# Side-chain chemistry of a minibinder against A9BAB2

A surface that mixes charged and nonpolar groups poses a chemical problem: a binder must cover the nonpolar patches without leaving buried charges unpaired. The site on our target, the protein with UniProt accession A9BAB2, is such a surface. It is mostly helical, with valines and leucines set among acidic and basic side chains.

Target sequence: MRQRLTVSESKAIFHKEFPFVVPAVYRRLVDELIVELNLLKNQERFVADGVFAIGLTSIFLDFTKGYKPENQKGILLEAICKCTGFSASNLEQIALEAKKLANGLNTNEIKSLITDNNRDEKESTYKLINKNNHYSRIIAIGIYKLVDMQSNGFNKEEATENSYLDLVNNFGYTKERVEKDVNLYKSSLDKIEKALELIEMNIKDEKRRNKERVSRTKPGQ

Starting minibinder, 109 residues: SPEEKIRELEEAVQRYPDHAKAWRELGRTLQEMGDYQRAVDSFRQAISMNPEDVDAYKRMAESLRRMGQYWEAIEMYWRALEIAIEGDPELSQQIYRALQEAYGLYYEE

Folding the sequences together gives this model.
């Protein structure tokens, strides 16, 4: 039988591992990650490698910047990972190792790294950066973030907003596909950031205006 | 016949363009005929008038998926789930399964 955990079963484990309220603004993020990780865990060609780990940890950190209380963020990531059969600490370590490997490399050096790392097809050992991993938008963000780290490196080549596309074919994906997913990511991030700003503004304004409205509604209306 | 039903429903929505149920029924009938684009257009009208219509979102997503527009289907399934999750555990489970199927297709595209 190829029966694995259903999303509902993963969600049951999540609620056991995260016994706190997830604020409404973050519920889509949490549910979407659980759905995607549950799917990917069961894919034959999927490997939770360094690019995937960078993507996942970057998505989580970017979307949870405003998460309160702060001390629950680590528990939240751990619950999302555990309920889908992943280890958050292992993924964070893999992401760190991949960042260290790619640190300071220019685009051509990263291309060579991908080629060299995947040269010996007889090896069955885990590879930190893989060509032709099962595609996901999480990997697309991982590729995008790899280039973002280039901008801090030794190479004088300036990373532009679209420089990550130069690596996409080396990973075995199409530029159009990865660009679409990166743009969807940026749009989603902008939406959650604006929603958080609006929530904070409305809380502050409501407190001030309630005090003023009670005063005004008595005398004039 | 379905063609006659479509003609009657089209006349109805032209006469009563704010009739959410008529738009949904038109979309459902077009979907059964395999006219997924016109089904999507009809469901979008129904949704604009009743943004809490879980069935319209779900059926719109199903039509989008049939046309190979997987990410758009995923977004409509999420909208349906957002409405359904507080009130209907069985429907929520169905939508989660549909989401996983749509993500799988999206990634294989």
């Amino acid at each position: 039988m190829r029966q694995r955990l259903t999303v509902s079963e993963s969600k049951a484990i999540f609620h056991k591992e995260f016994p706190f309220v997830v604020p409404a603004v973050y519920r889509r993020l949490v549910d979407e990650l659980i759905v995607e990780l549950n799917l990917l865990k069961n894919q034959e060609r999927f490997v939770a490698d360094g690019v995937f780990a960078i993507g996942l940890t970057s998505i989580f950190l970017d979307f949870t910047k405003g998460y309160k209380p702060e001390n629950q963020k680590g528990i939240l990531l751990e619950a999302i990972c555990k309920c889908t059969g992943f280890s958050a600490s292992n993924l964070e370590q893999i992401a760190l190792e991949a960042k260290k490997l790619a640190n300071g490399l220019n685009t051509n050096e990263i291309k060579s790294l991908i080629t060299d790392n995947n040269r010996d097809e007889k090896e069955s050992t885990y590879k930190l950066i893989n060509k032709n991993n099962h595609y996901s938008r999480i990997i697309a963000i991982g590729i995008y973030k790899l280039v973002d780290m280039q901008s801090n490196g030794f190479n004088k080549e300036e990373a532009t907003e679209n420089s990550y596309l130069d690596l996409v074919n080396n990973f075995g994906y199409t530029k159009e596909r990865v660009e679409k997913d990166v743009n969807l990511y940026k749009s989603s991030l902008d939406k959650i950031e604006k929603a958080l700003e609006l929530i904070e503004m409305n809380i502050k304004d409501e407190k001030r205006r309630n005090k003023e409205r009670v005063s005004r509604t008595k005398p004039g209306q | 016949s379905p063609e006659e039903k479509i003609r009657e429903l089209e006349e109805a929505v032209q006469r009563y363009p704010d009739h959410a149920k008529a738009w949904r029924e038109l979309g459902r009938t077009l979907q059964e005929m395999g006219d997924y684009q016109r089904a999507v257009d009809s469901f979008r009208q129904a949704i604009s008038m009743n943004p809490e219509d879980v069935d319209a979102y779900k059926r719109m997503a199903e039509s989008l998926r049939r046309m190979g527009q997987y990410w758009e289907a995923i977004e409509m399934y999420w909208r349906a789930l957002e409405i359904a999750i507080e009130g209907d555990p069985e429907l929520s489970q169905q939508i989660y399964r549909a989401l996983q199927e749509a993500y799988g297709l999206y990634y294989e595209e």

All structures and binding effects described here are computed, not measured.

The starting binder meets the target through helices 5 and 6. Each variant is made from the best design so far, called the parent sequence, and compared with it.

## W78F

Binder Trp78, in helix 5, lies against target Arg28, Asp31, Glu32 and Val35. Replacing it with phenylalanine is predicted to be very damaging, and the parent sequence stays. The variant cannot be placed reliably on the target. A plausible inference is that the smaller ring cannot span the surface that the indole covers.

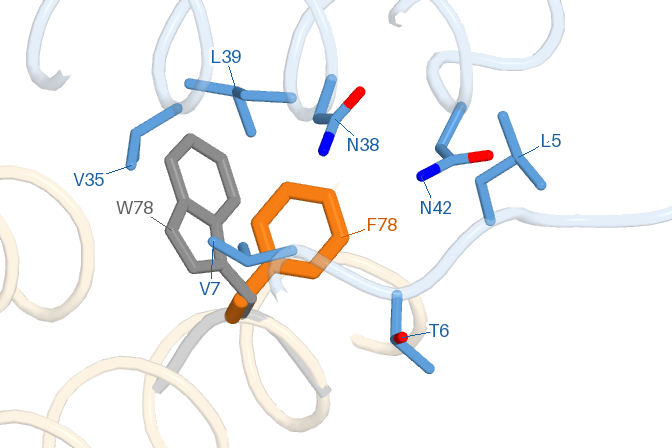
W78F, with the parent overlaid on the variant's pose, shows the old side chain in gray, the new in orange and target residues, including Val7, Val35 and Leu39, in blue. Only one of the repeated predictions is pictured each time, with dashes for its possible hydrogen bonds; the description keeps to bonds found in a majority of the models.

## Q93M and Y106W

Both edits fall in binder helix 6. Gln93 only grazes target Ser8, while Tyr106 rests against target Arg177 and Asp181 and hydrogen-bonds to them. The variant ranks far lower and is set aside. Its binding geometry is uncertain, and the effects of the edits cannot be separated here.

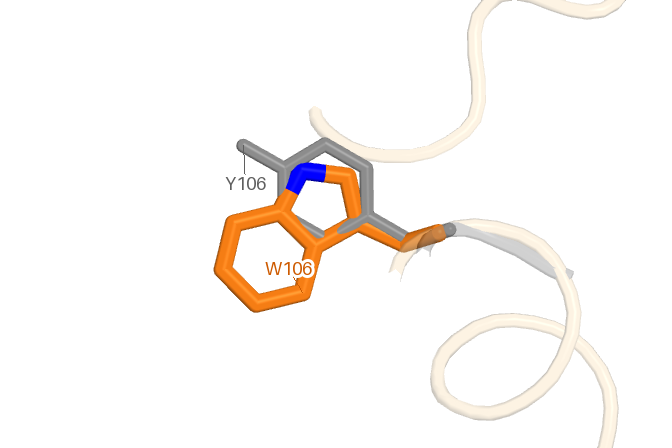
Y106W is shown with the parent overlaid on the variant's pose.

## I85W and Q93E

Binder Ile85, in a loop, is just within reach of target Lys11 and Asp31, as binder Gln93 is of target Ser8. Together these edits are predicted to be helpful, and both enter the parent sequence.

Trp85 now leans on target Asp31 and Glu93 hydrogen-bonds to Ser8, although binder Tyr107 loses contact with target Leu39. The gain could come from the larger ring, from a carboxylate pairing with the serine hydroxyl, or from both.

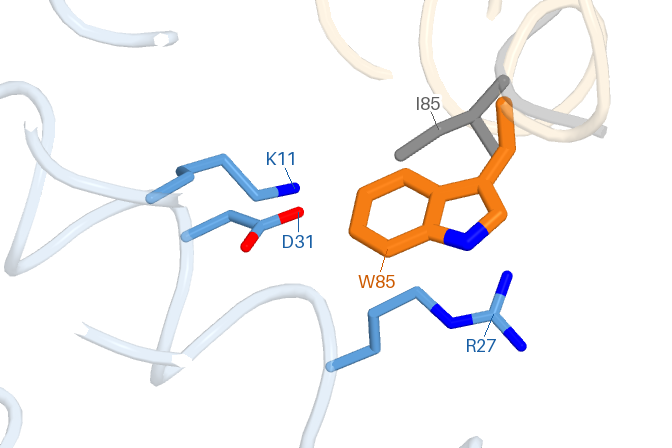
I85W is shown with target Lys11, Arg27 and Asp31.

## E93Q and Y103W

In helix 6 of the parent, Glu93 hydrogen-bonds to target Ser8 and Tyr103 touches target Leu39. Restoring glutamine at 93 while placing tryptophan at 103 is predicted to be very harmful, so neither edit is kept. No dependable model of the complex emerges. The indole may be too bulky, but it is not tested alone.

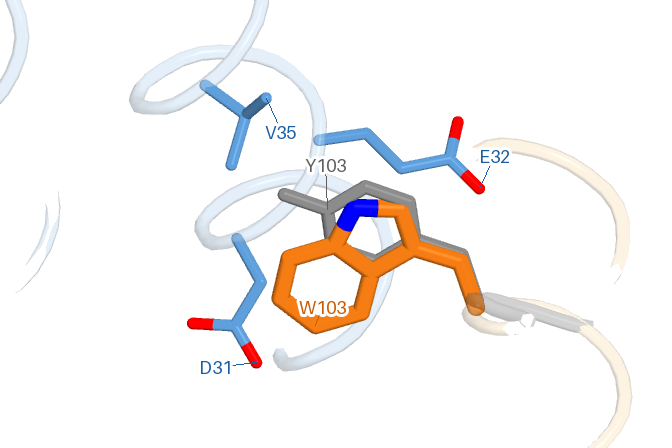
Y103W appears with target Asp31, Glu32 and Val35, the parent overlaid on the variant's pose.

## Y106W

Binder Tyr106, which hydrogen-bonds to target Arg177 in this parent, now changes by itself. The variant is predicted to bind much more weakly and is dropped. Its placement on the target is unresolved, but this edit alone suffices for a large loss. Tryptophan probably cannot reproduce the shape and hydrogen bonding of the phenol.

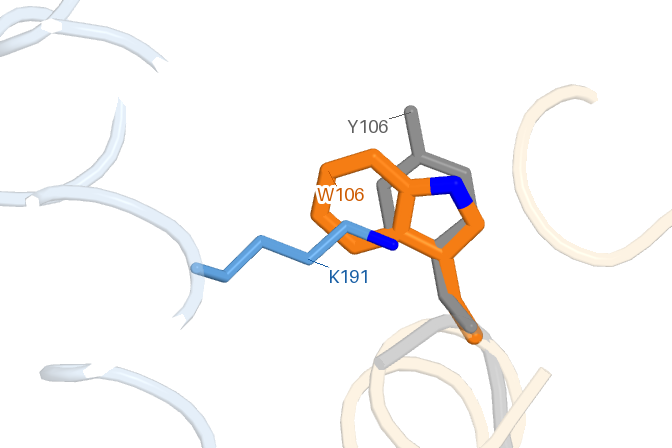
Y106W appears with target Lys191, the parent overlaid on the variant's pose.

## Y96M

Binder Tyr96, in helix 6, covers target Val7 and Val35 and hydrogen-bonds to target Lys11. Methionine ranks lower, so tyrosine stays.

Met96 retains only the Val7 contact. Elsewhere, the bond from binder Glu93 to target Ser8 disappears, while binder Trp71 and Tyr106 reach target Ser136 and Tyr135, respectively. Tyrosine seems to suit this mixed patch by offering a ring to the valines and a hydroxyl to the lysine.

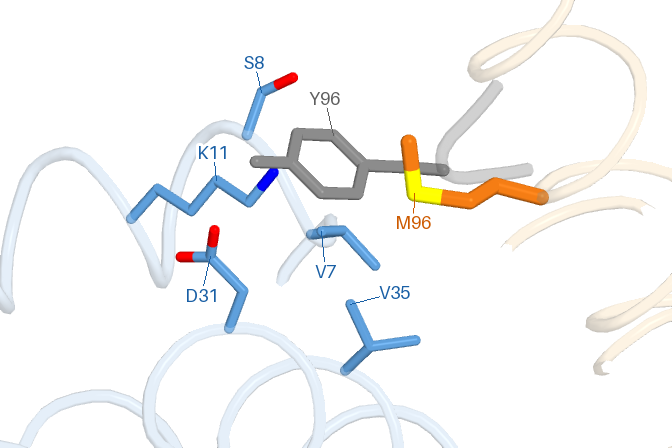
Y96M is shown among target Val7, Ser8, Lys11, Asp31 and Val35.

## W85F

Trp85 of the binder loop rests on target Asp31. Phenylalanine is predicted to be tolerated, with no clear gain, and the parent keeps tryptophan.

Phe85 touches target Arg27, Arg28 and Asp31. Among other shifts, binder Glu82 forms a salt bridge with target Arg137, and binder Leu81 takes over the contact with target Val35 from Tyr96. A smaller ring apparently suffices here, and added contacts need not raise the ranking.

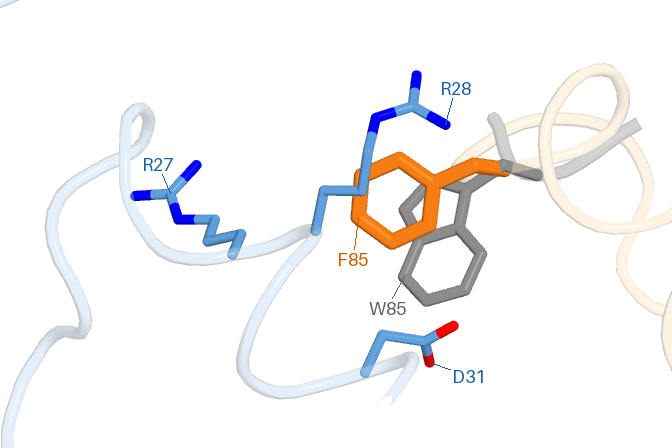
W85F is shown beside target Arg27, Arg28 and Asp31.

## Q100E

Binder Gln100, in helix 6, sits against target Leu39. Glutamate is predicted to be advantageous and joins the parent sequence.

Glu100 keeps that contact and forms a salt bridge with target Arg4. Binder Tyr96 also regains a hydrogen bond to target Asp31, and binder Tyr107 returns to Leu39. The likely benefit is a complementary charge added with almost no change in shape.

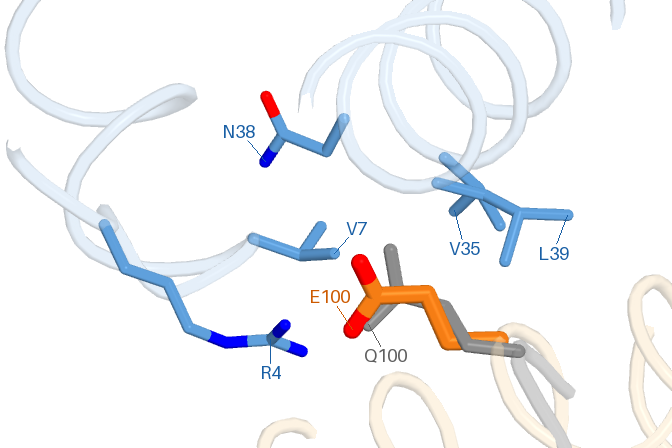
Q100E is shown with target Arg4, Val7, Val35, Asn38 and Leu39.

## G104K

Binder Gly104, in helix 6, makes only marginal contact with target Leu39. Lysine is predicted to be harmless but no better, and is not adopted. Lys104 lies against Leu39, and binder Tyr107 and Glu109 gain polar contacts with target Arg177. Losing the bond between binder Glu93 and target Ser8 may offset these additions.

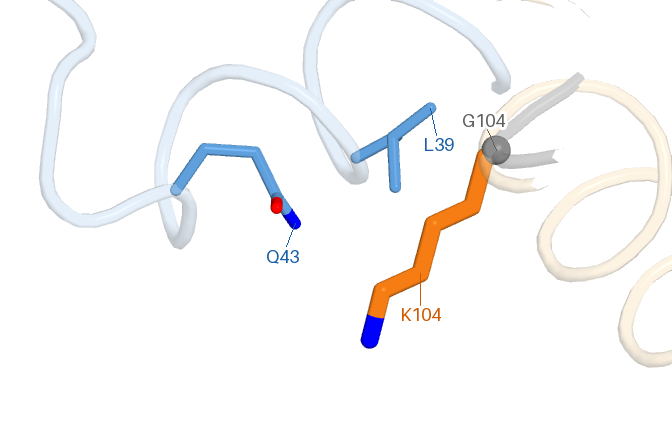
G104K is shown near target Leu39 and Gln43.

## G104Q

The same binder glycine, at the fringe of target Leu39, becomes glutamine. The ranking is essentially unchanged, so the parent stands. Gln104 also meets Leu39, binder Trp71 and Tyr106 touch target Arg137, and the bond to target Ser8 is again lost. This position appears to have room for a long side chain without needing one.

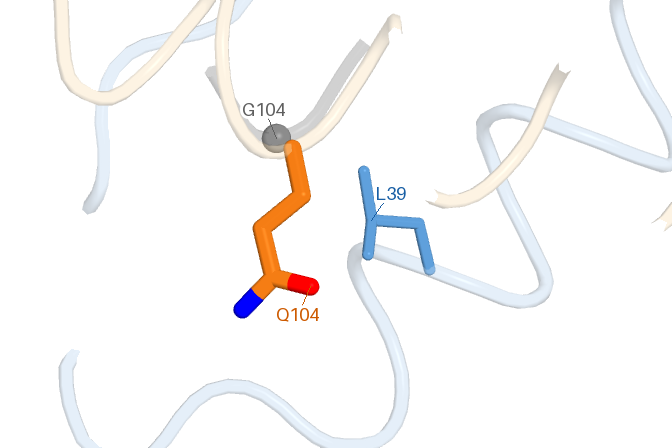
G104Q is shown next to target Leu39.

## W85Y

In the current parent, loop residue Trp85 contacts target Arg27 and Asp31. The tyrosine variant is predicted to bind more tightly and becomes the parent sequence.

Tyr85 touches only Arg27, so the contacts do not explain the gain. Since phenylalanine merely matches tryptophan in an earlier parent, the hydroxyl may suit these charged surroundings.

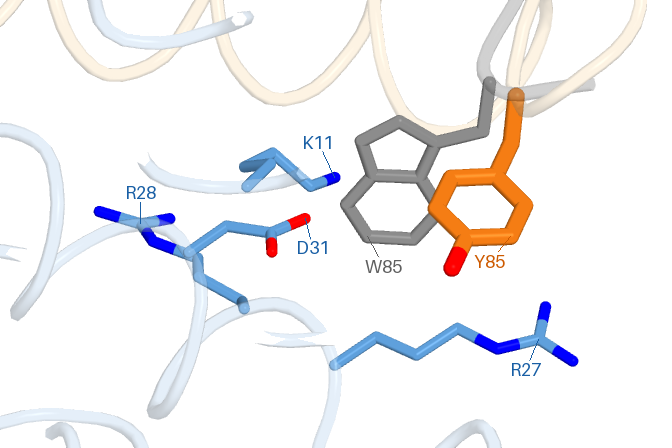
W85Y is shown with target Lys11, Arg27, Arg28 and Asp31.

## Y85Q and Y106S

Binder Tyr85 leans on target Arg27. Binder Tyr106 lies across target Arg177, Lys180 and Asp181, hydrogen-bonding to Asp181 and, through a backbone interaction, to Arg177. The paired edits are predicted to be harmful and are discarded.

Gln85 scarcely reaches Arg27. Ser106 hydrogen-bonds to Arg177 but gives up Lys180 and Asp181, which binder Trp71 now touches. Lost aromatic packing is a reasonable explanation, although each edit's share is unknown.

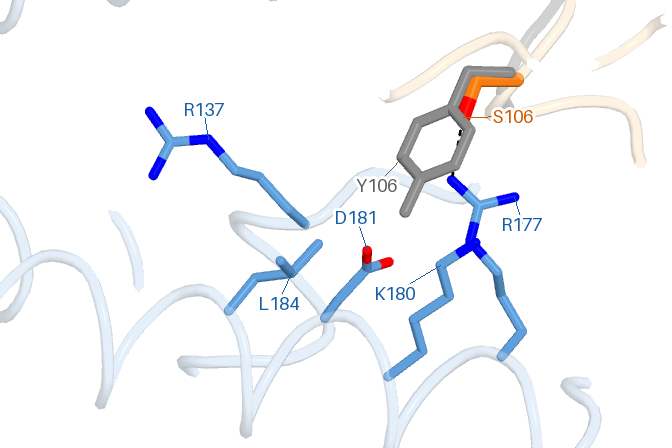
Y106S is shown with target Arg137, Arg177, Lys180, Asp181 and Leu184.

## Y106D and Y107V

Binder Tyr106 has the contacts just described. Its neighbor Tyr107 nestles against target Leu39, Tyr135, Ser136 and Arg137, and hydrogen-bonds to target Glu36 and the Arg137 backbone. With both replaced, the variant ranks far lower, and the parent is retained.

Asp106 forms salt bridges with target Arg137 and Arg177, while Val107 touches only target His134. Binder Glu100 loses its salt bridge, and binder Arg79 approaches the like charges of target Arg28 and Lys191. The new ion pairs apparently cannot make up for the lost rings and the accompanying shifts.

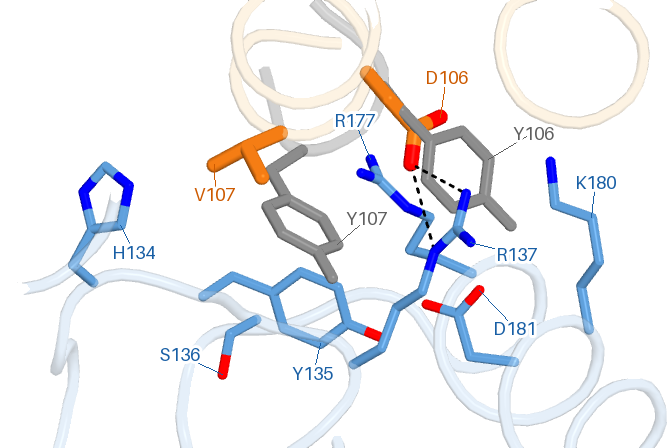
Y106D and Y107V are shown with target residues including His134, Arg137, Arg177 and Asp181.

## Y85E

Binder Tyr85, resting on target Arg27, becomes glutamate. This variant probably ranks lower, and tyrosine is kept.

Glu85 forms a salt bridge with target Lys11 but sits close to the negative charge of target Asp31. The binder's C-terminal glutamates gain polar contacts, while its Glu100 loses target Arg4 and its Tyr106 and Tyr107 lose some packing. Repulsion and these losses may outweigh the gains.

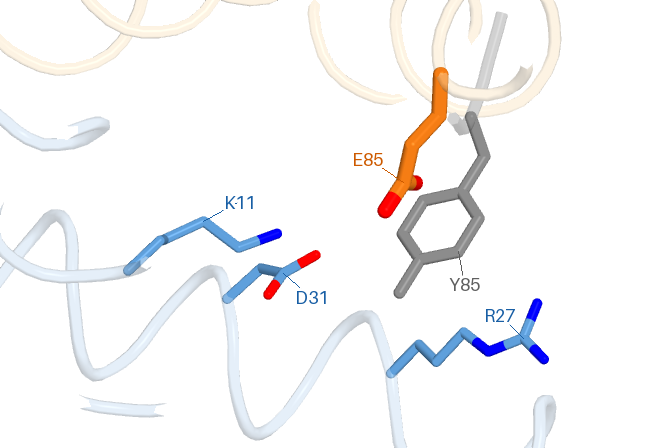
Y85E is shown with target Lys11, Arg27 and Asp31.

## What the target wants from a binder

The best design is the W85Y variant. Relative to the start it carries I85Y, Q93E and Q100E, ranks far higher and has a confidently predicted interface.

Final sequence: SPEEKIRELEEAVQRYPDHAKAWRELGRTLQEMGDYQRAVDSFRQAISMNPEDVDAYKRMAESLRRMGQYWEAIEMYWRALEIAYEGDPELSEQIYRALEEAYGLYYEE

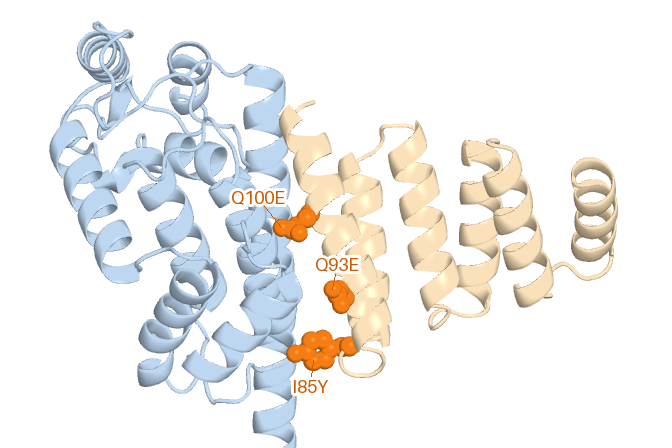
The final complex shows the target in pale blue, the binder in pale orange and the side chains that differ from the start as orange spheres.

The predictions favor aromatic side chains that can both cover surface and meet polar groups. On the binder, Trp78 spans the target helix from Arg28 to Val35, and Tyr96 links the target valines with Lys11 and Asp31. Tyr103 engages target Glu32, Tyr106 engages target Arg177 and Asp181, and Tyr107 joins target Glu36 to the region around Arg137. Positions 103 and 107 are edited only alongside others, so their individual importance is less certain.

Around this core, the predictions favor tyrosine at binder position 85 and glutamate at 100, opposite target Arg4. Binder Glu75 pairs with target Arg28 and binder Trp71 covers target Leu184, though neither is varied. Binder Glu93 has no isolated evidence of benefit, and position 104 accepts glycine, lysine or glutamine.

The models argue against phenylalanine at 78, methionine at 96, tryptophan at 106, trading pairs of interface tyrosines for smaller residues, and probably a negative charge at 85, beside target Asp31.